# A nanobody against an acidic patch on a haloarchaeal regulator

How does a protein grip a surface crowded with aspartates? Carboxylates are comfortable in water, and any binder that covers them must pay for the water it displaces. That is the problem posed by this site on a response regulator of citrate/malate metabolism from Haloferacaceae.

Here is the target: MERERDKHGQYSSQITLEDVLDVLSSADTPVLTAKHVADALDCSSESARQKLHQLHEEGRVGKMDVGARAVVWWPAE

And here is the starting nanobody: QLQLVESGGGLVQAGGSMRLSCAASRNIENYKVGWHRQAPGKQRELVAKISIRRTNYADSVKGRFTISRDNTKNTVYLQMNSLKVEDTAVYYCAADDFLTGDSYWGQGTQVTVSS

A model of the two together, with the target as the first chain:
């Protein structure tokens, strides 16, 4: 699979679990969506979501469904 | 609105170094901040960007340029070493709010590298 391109056409390296945690911990809002994380890291929402789900399975982030179509995430204590 | 002001440009000989600064009018925690450049007759290109602690560089500057951020001063820096004539351009600071998608641009600072 080709590397993902950012909105400036540059290839980015594969995002890590720590990259995602850094975004959640550094943003000045209490929760973020997968789209917010993807925008911060210049990756696809699918890539961000995969890492968020892995972090959640490891107990490192919280997850909450909001309405029928949105999910928000936050770093675990 | 976020305002961005670039400084630090000027004339430098090839092989020299220069540091650009981008001062923001407010905190930049929720922003991806980058340096772009536009040489005469060429399209504007991204040179370097920083989001949280993650950095990215254009291949043409990798190893020579370093982007860094000081959130206490709301300022992003571009340290440019081993400058080449090809680095001559107007350098623009840009910030993208990763919560809203809004983008903001500075007015640019000229960097001229003489041989």
């Amino acid at each position: 699979m080709e590397r993902e391109r950012d909105k400036h056409g540059q290839y980015s390296s594969q995002i890590t679990l720590e990259d995602v945690l850094d975004v959640l911990s550094s943003a000045d809002t209490p929760v973020l969506t997968a789209k917010h994380v993807a925008d911060a890291l210049d990756c696809s929402s699918e890539s961000a979501r995969q890492k968020l789900h892995q972090l959640h399975e490891e107990g490192r982030v919280g997850k909450m469904d909001v309405g029928a179509r949105a999910v928000v995430w936050w770093p675990a204590e | 609105q976020l305002q961005l002001v670039e400084s630090g440009g000027g004339l430098v000989q090839a092989g020299g170094s220069m540091r650009l600064s981008c001062a923001a009018s407010r905190n930049i925690e929720n922003y991806k901040v980058g340096w772009h450049r536009q040489a005469p007759g060429k399209q504007r290109e991204l040179v370097a960007k920083i989001s949280i602690r993650r950095t990215n560089y254009a291949d043409s500057v990798k190893g020579r340029f370093t982007i860094s951020r000081d959130n206490t001063k709301n300022t992003v820096y571009l340290q440019m070493n081993s400058l080449k004539v090809e680095d001559t351009a107007v350098y623009y600071c840009a910030a993208d709010d990763f919560l809203t998608g809004d983008s903001y641009w500075g007015q640019g600072t000229q960097v001229t590298v003489s041989s």

Numbering runs sequentially along each chain and follows no antibody scheme. Every structure, and every verdict on whether a substitution helps, hurts or leaves binding alone, is computed rather than measured. Each step alters the best design so far and is compared with it.

## The CDR3 tip and the CDR2 flank

We begin with L99F in CDR3, where the binder's leucine rests against H36 on a target helix. The substitution is predicted to weaken binding greatly. The variant cannot be placed reliably on the target, so there are no new contacts to read. Perhaps a rigid ring fails to fit where the smaller leucine does.

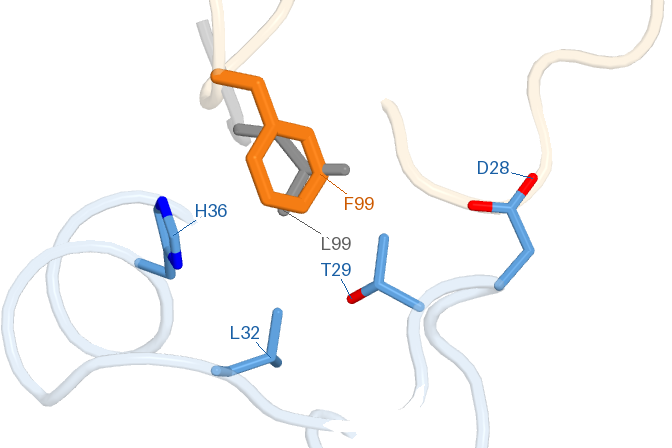
L99F overlaid on the earlier pose, with the old side chain gray, the new one orange, and target residues D28, T29, L32 and H36 blue. Here and below, any dashes link polar atoms that lie close in one sampled model; a bond that most other predictions lack is treated as absent in the text.

Y57G removes a CDR2 tyrosine that has no consistent contact with the target. Expected affinity drops sharply, and no dependable binding arrangement emerges. Lost contacts cannot explain this. The tyrosine may support the nanobody's own structure, or glycine may leave the backbone too flexible.

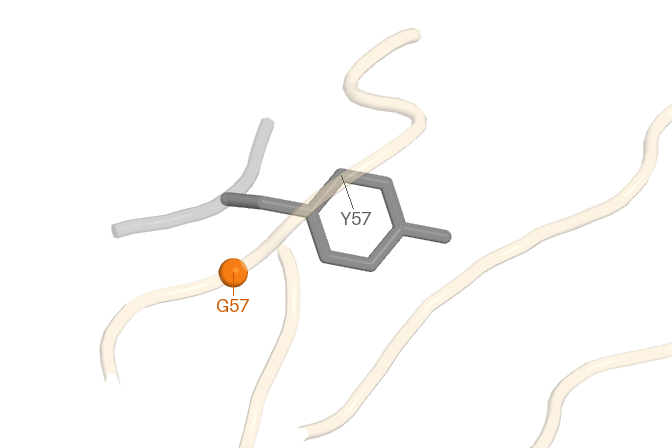
Y57G in the binder, with no target residue near enough to draw.

Next door, A58V enlarges an alanine that also lacks a steady partner on the target. Predicted binding is essentially unchanged. Valine finds no lasting contact either, so its extra bulk probably matters little. We keep alanine.

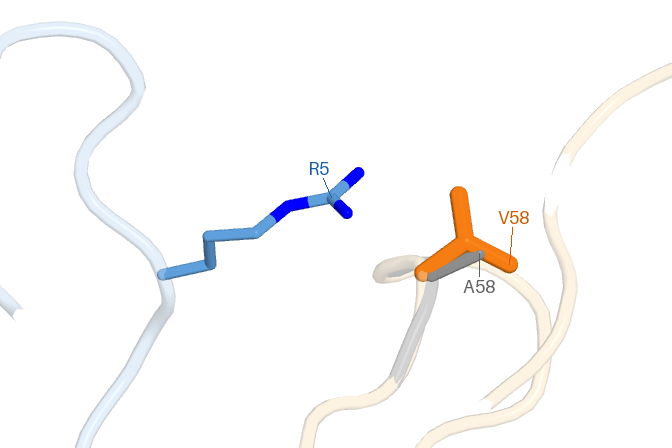
A58V near target R5, with the old binder overlaid on the new pose.

R54I replaces a CDR2 arginine that forms a salt bridge with target D19 and hydrogen-bonds to the backbone and side chain of target S13. Affinity is expected to stay about the same. The binder shifts, and isoleucine settles against D19. That packing may offset the lost polar bonds, but the substitution is not carried forward.

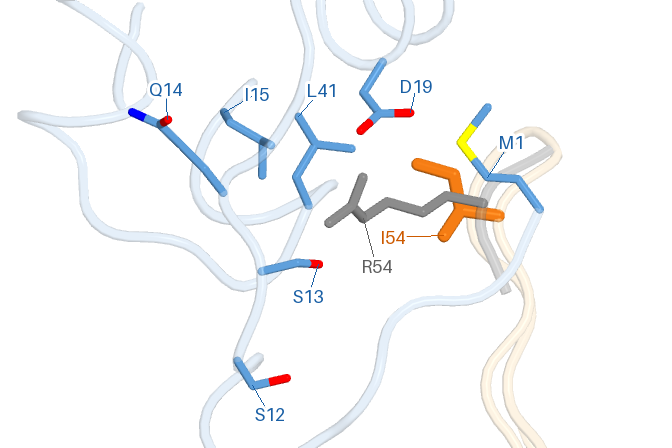
R54I among target residues including S13, I15, D19 and L41.

R54N puts a short amide in place of the same arginine, with its links to S13 and D19. This is predicted to weaken binding severely, and the complex has no convincing geometry. Asparagine may fall between two workable options, lacking both the charged reach of arginine and the nonpolar bulk of isoleucine. The starting design still stands.

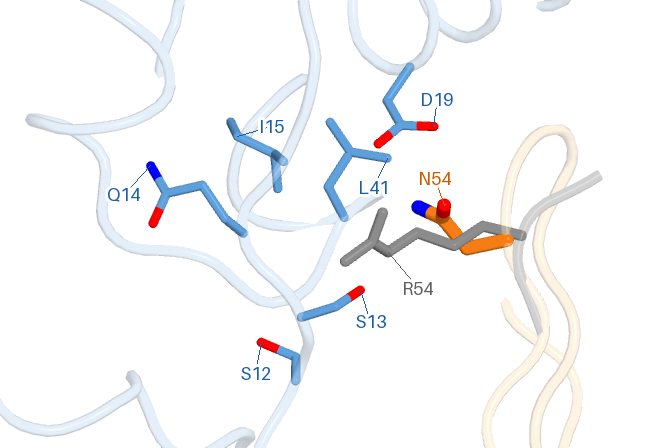
R54N overlaid on the earlier pose, beside target S13, I15, D19 and L41.

## Along the target from D22 to D28

In CDR1, E29R reverses the charge of a glutamate lying close to target D28. The substitution is predicted to strengthen binding, and the variant becomes the best design so far. Arginine lies against D28 and hydrogen-bonds to the backbone of target S26. The likely benefit is that repulsion between two carboxylates gives way to a compatible contact.

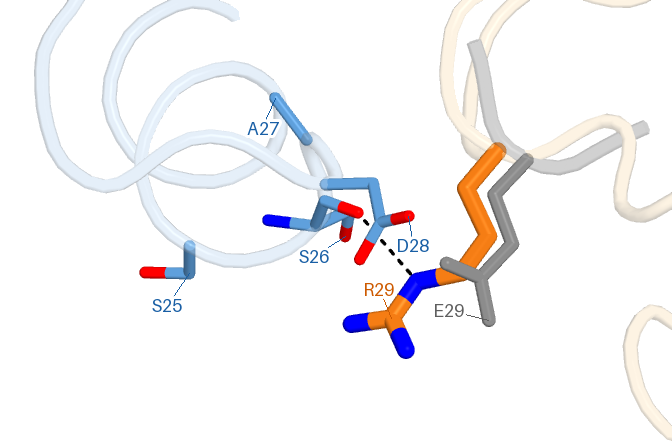
E29R beside target S25, S26, A27 and D28.

Binder I52, in CDR2, touches D22, V23 and S26 on a target helix, and I52L moves its side-chain branch outward. We expect reduced affinity from this change, so it is set aside. Leucine keeps D22 and V23 but loses S26, while binder N30 picks up a hydrogen bond to target D28. Leucine's shape may sit awkwardly against the helix.

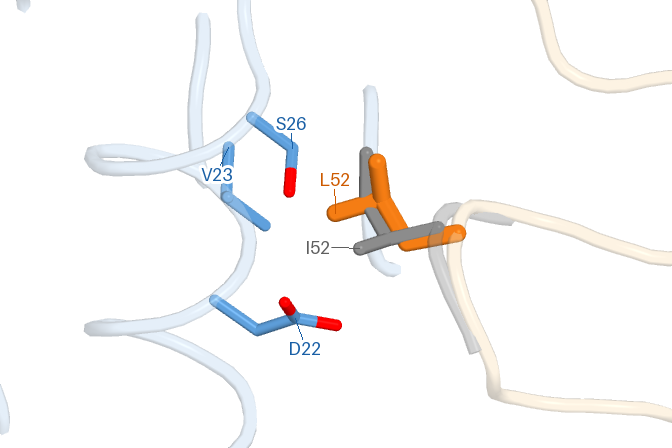
I52L facing target D22, V23 and S26.

I52A trims that same isoleucine, lying against D22, V23 and S26, to a methyl group. This is expected to enhance affinity, and we carry it forward with R29. Alanine also touches only D22 and V23, so losing S26 is unlikely to explain the leucine result. Elsewhere, binder K32, R54 and F98 gain packing against target D42, D19 and L32, respectively. A small residue here probably lets the surrounding loops seat more closely.

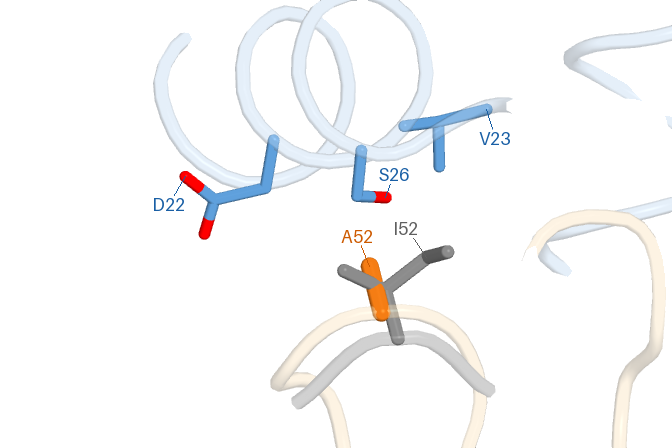
I52A facing target D22, V23 and S26.

Back in CDR1, N27K replaces an asparagine that hydrogen-bonds to target D28. Binding is predicted to be much weaker, so asparagine stays. Lysine only grazes D28, binder F98 loses target L32, and binder K62 comes near the similarly charged target R3. A positive charge near an aspartate is apparently no substitute for a well-placed hydrogen bond.

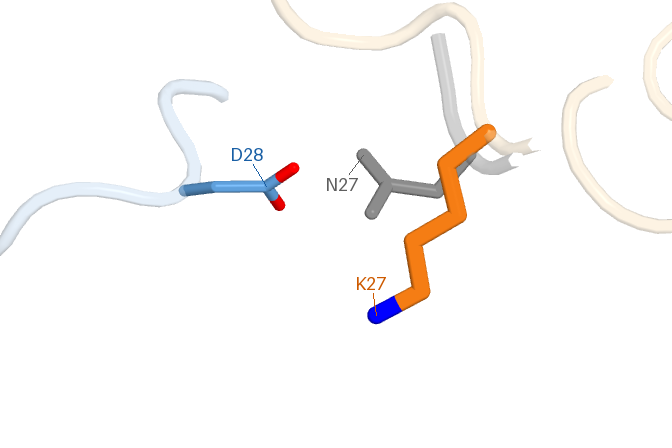
N27K beside target D28.

R29E restores the original glutamate, removing an arginine that now lies against target S26 and D28 and forms a salt bridge with the latter. The expected result is a large reduction in affinity. Glutamate again faces D28, and the binder shifts. Its N27 loses the hydrogen bond to D28, while its K32 and F98 lose their packing against target D42 and L32. Local repulsion seems to unsettle the wider interface, and we retain arginine.

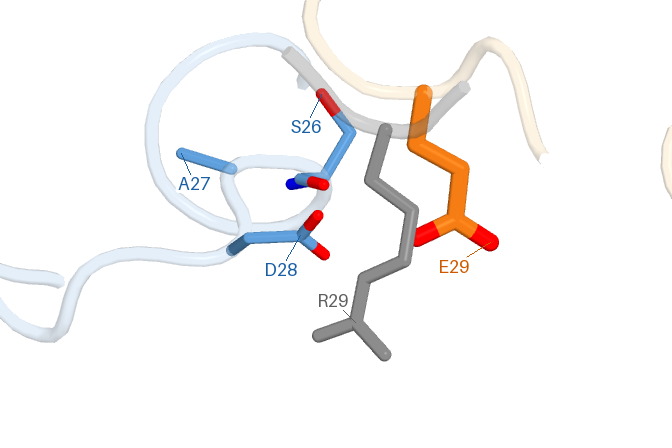
R29E beside target S26, A27 and D28.

## Where CDR1 and CDR3 meet the target

D97N neutralizes a CDR3 aspartate that makes no persistent target contact. Stronger binding is predicted, and N97 joins R29 and A52 in the best design so far. Asparagine has no steady partner either, but its neighbor F98 gains contact with target A27. Direct contacts at position 97 offer no explanation. Removing a negative charge may ease the approach to an acidic surface, or subtly reshape the loop.

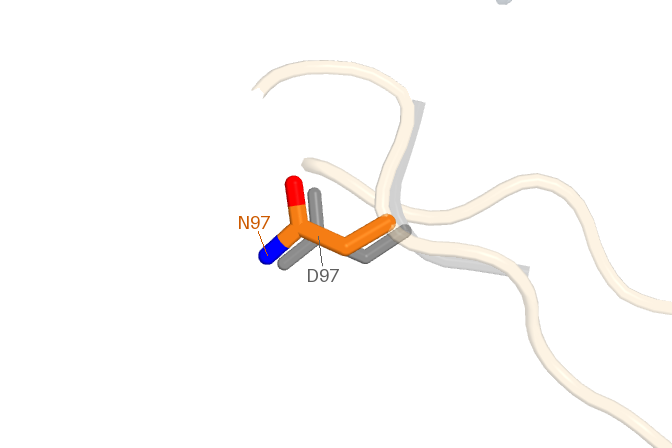
D97N in the binder, with no target residue close enough to show.

K32R changes a CDR1 lysine that lies against target D39, A40 and D42, hydrogen-bonds to the D39 backbone and forms a salt bridge with D42. It also sits near the positive target K7. The substitution is expected to reduce affinity, so lysine remains. Arginine preserves the polar bonds and the proximity to K7, but gives up packing against D39 and A40. Its broad, flat tip probably fits less snugly.

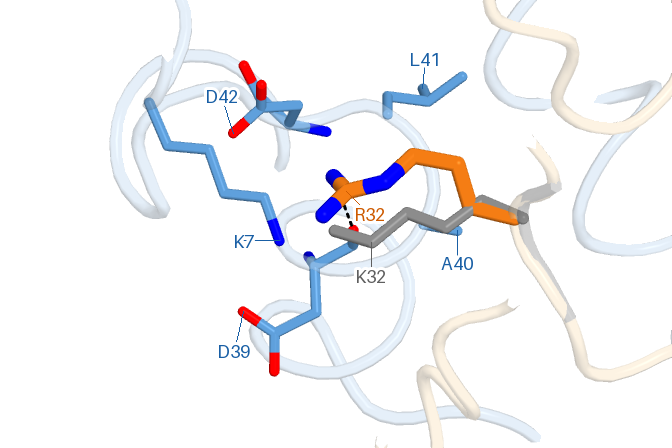
K32R among target K7, D39, A40, L41 and D42.

Binder N30, also in CDR1, touches target D28 and hydrogen-bonds to its backbone. N30L makes this side chain nonpolar at roughly the same size. Predicted binding weakens drastically, and the variant has no trustworthy placement. Leucine's side chain cannot donate a hydrogen bond, so it may cover a polar backbone group while leaving it unsatisfied.

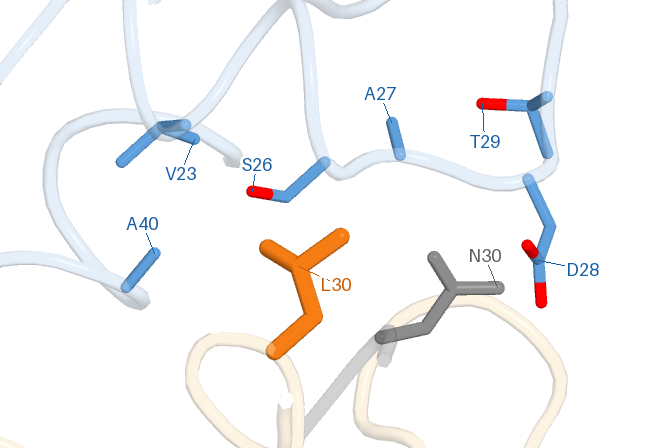
N30L overlaid on the earlier pose, near target residues including S26, A27, D28 and T29.

N30R exchanges the same asparagine, with its hold on the D28 backbone, for a long cation. This is predicted to weaken binding. Arginine touches D28 and forms a salt bridge with it, but the backbone hydrogen bond disappears, as does a salt bridge between binder D96 and target K7. Both substitutions suggest that the short amide's bond to the backbone matters, and we keep N30.

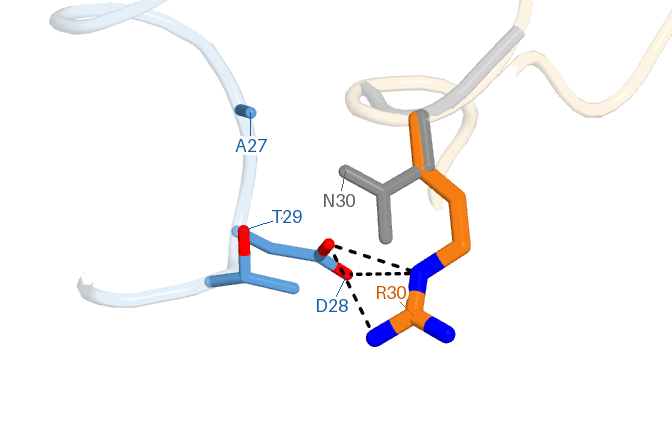
N30R beside target A27, D28 and T29.

## The nonpolar patch and its acidic rim

By now, F98 in CDR3 nestles among target V23, A27, L32, D39 and A40. F98Y adds a hydroxyl to its ring. Affinity is expected to fall, and the variant is dropped. Tyrosine retains L32, D39 and A40 and reaches target H36, but leaves V23 and A27. The hydroxyl probably suits that nonpolar corner poorly and displaces the ring.

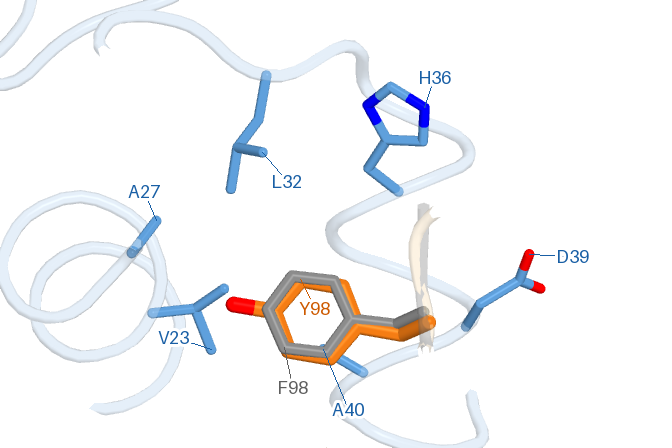
F98Y among target V23, A27, L32, H36, D39 and A40.

F98L offers the same patch a smaller aliphatic side chain in place of the ring. The prediction is far weaker binding, with no reliable arrangement of the complex. Together with the tyrosine result, this suggests that the patch needs both the size and the nonpolar character of phenylalanine, which stays.

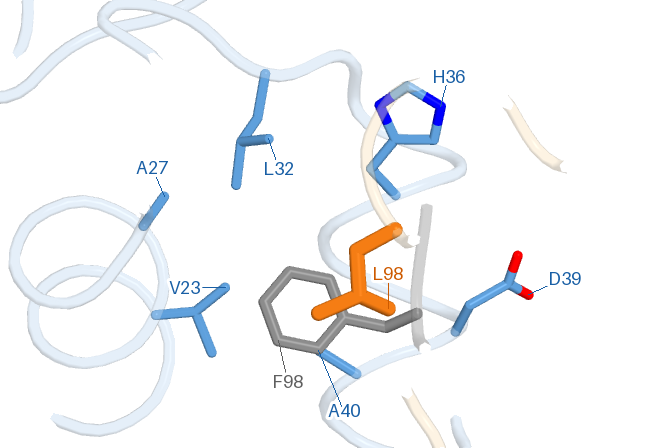
F98L overlaid on the earlier pose, among target V23, A27, L32, H36, D39 and A40.

In CDR2, R53S shortens an arginine that forms a salt bridge with target D22. The substitution is expected to leave affinity much as it is. Serine hydrogen-bonds to the same aspartate, so either kind of polar contact may suffice. The best design so far keeps its arginine.

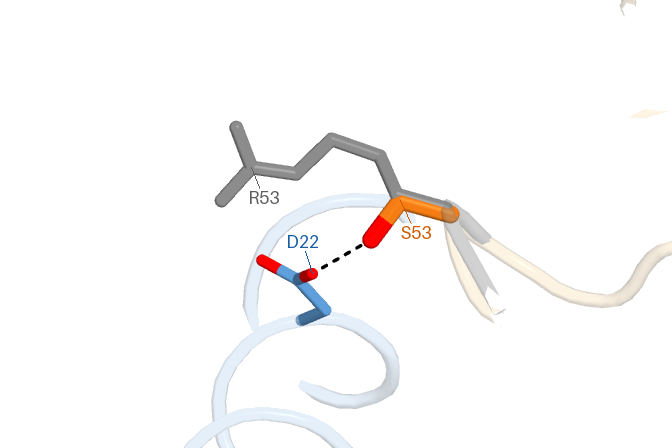
R53S beside target D22.

## The whole interface

The best design overall combines E29R, I52A and D97N, and it is predicted to bind far more strongly than the starting nanobody.

Its sequence is: QLQLVESGGGLVQAGGSMRLSCAASRNIRNYKVGWHRQAPGKQRELVAKISARRTNYADSVKGRFTISRDNTKNTVYLQMNSLKVEDTAVYYCAADNFLTGDSYWGQGTQVTVSS

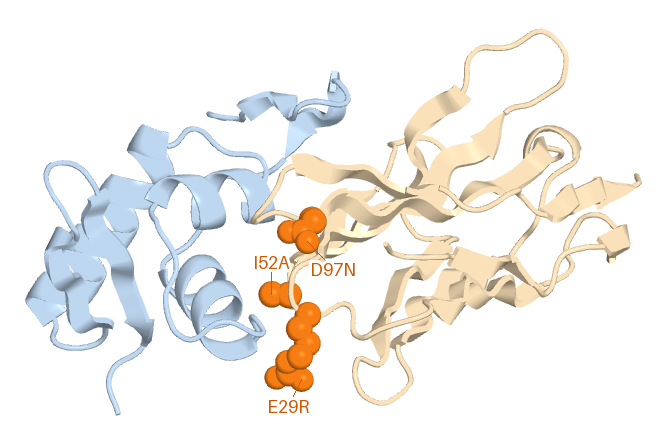
The final complex, with the target pale blue, the binder pale orange, and the side chains changed by E29R, I52A and D97N as orange spheres.

So what does this target want? Around its D28, the predictions favor short hydrogen-bonding amides at binder positions 27 and 30, with arginine at 29. On the patch around its V23, L32 and A40, they favor phenylalanine at binder position 98, flanked by leucine at 99 against target H36 and a neutral asparagine at 97. Facing target D22 and V23, they favor a small side chain at 52, and beside target D42, lysine at 32.

The modelled interface also includes salt bridges from binder K49 to target D6 and D42, and from binder D96 to target K7. Binder S51 hydrogen-bonds to the backbone of target A40, and framework L46 meets target H8 and Q10. These binder positions are not varied here, so their importance is untested. There is some latitude at binder positions 53, 54 and 58, where serine, isoleucine and valine, respectively, preserve predicted binding.

The predictions argue against a carboxylate facing target D28, and against bulk at binder position 52, asparagine at 54, glycine at 57 or phenylalanine at 99. Even on this acidic surface, they favor added positive charge only where it fits without sacrificing a well-placed hydrogen bond or close packing.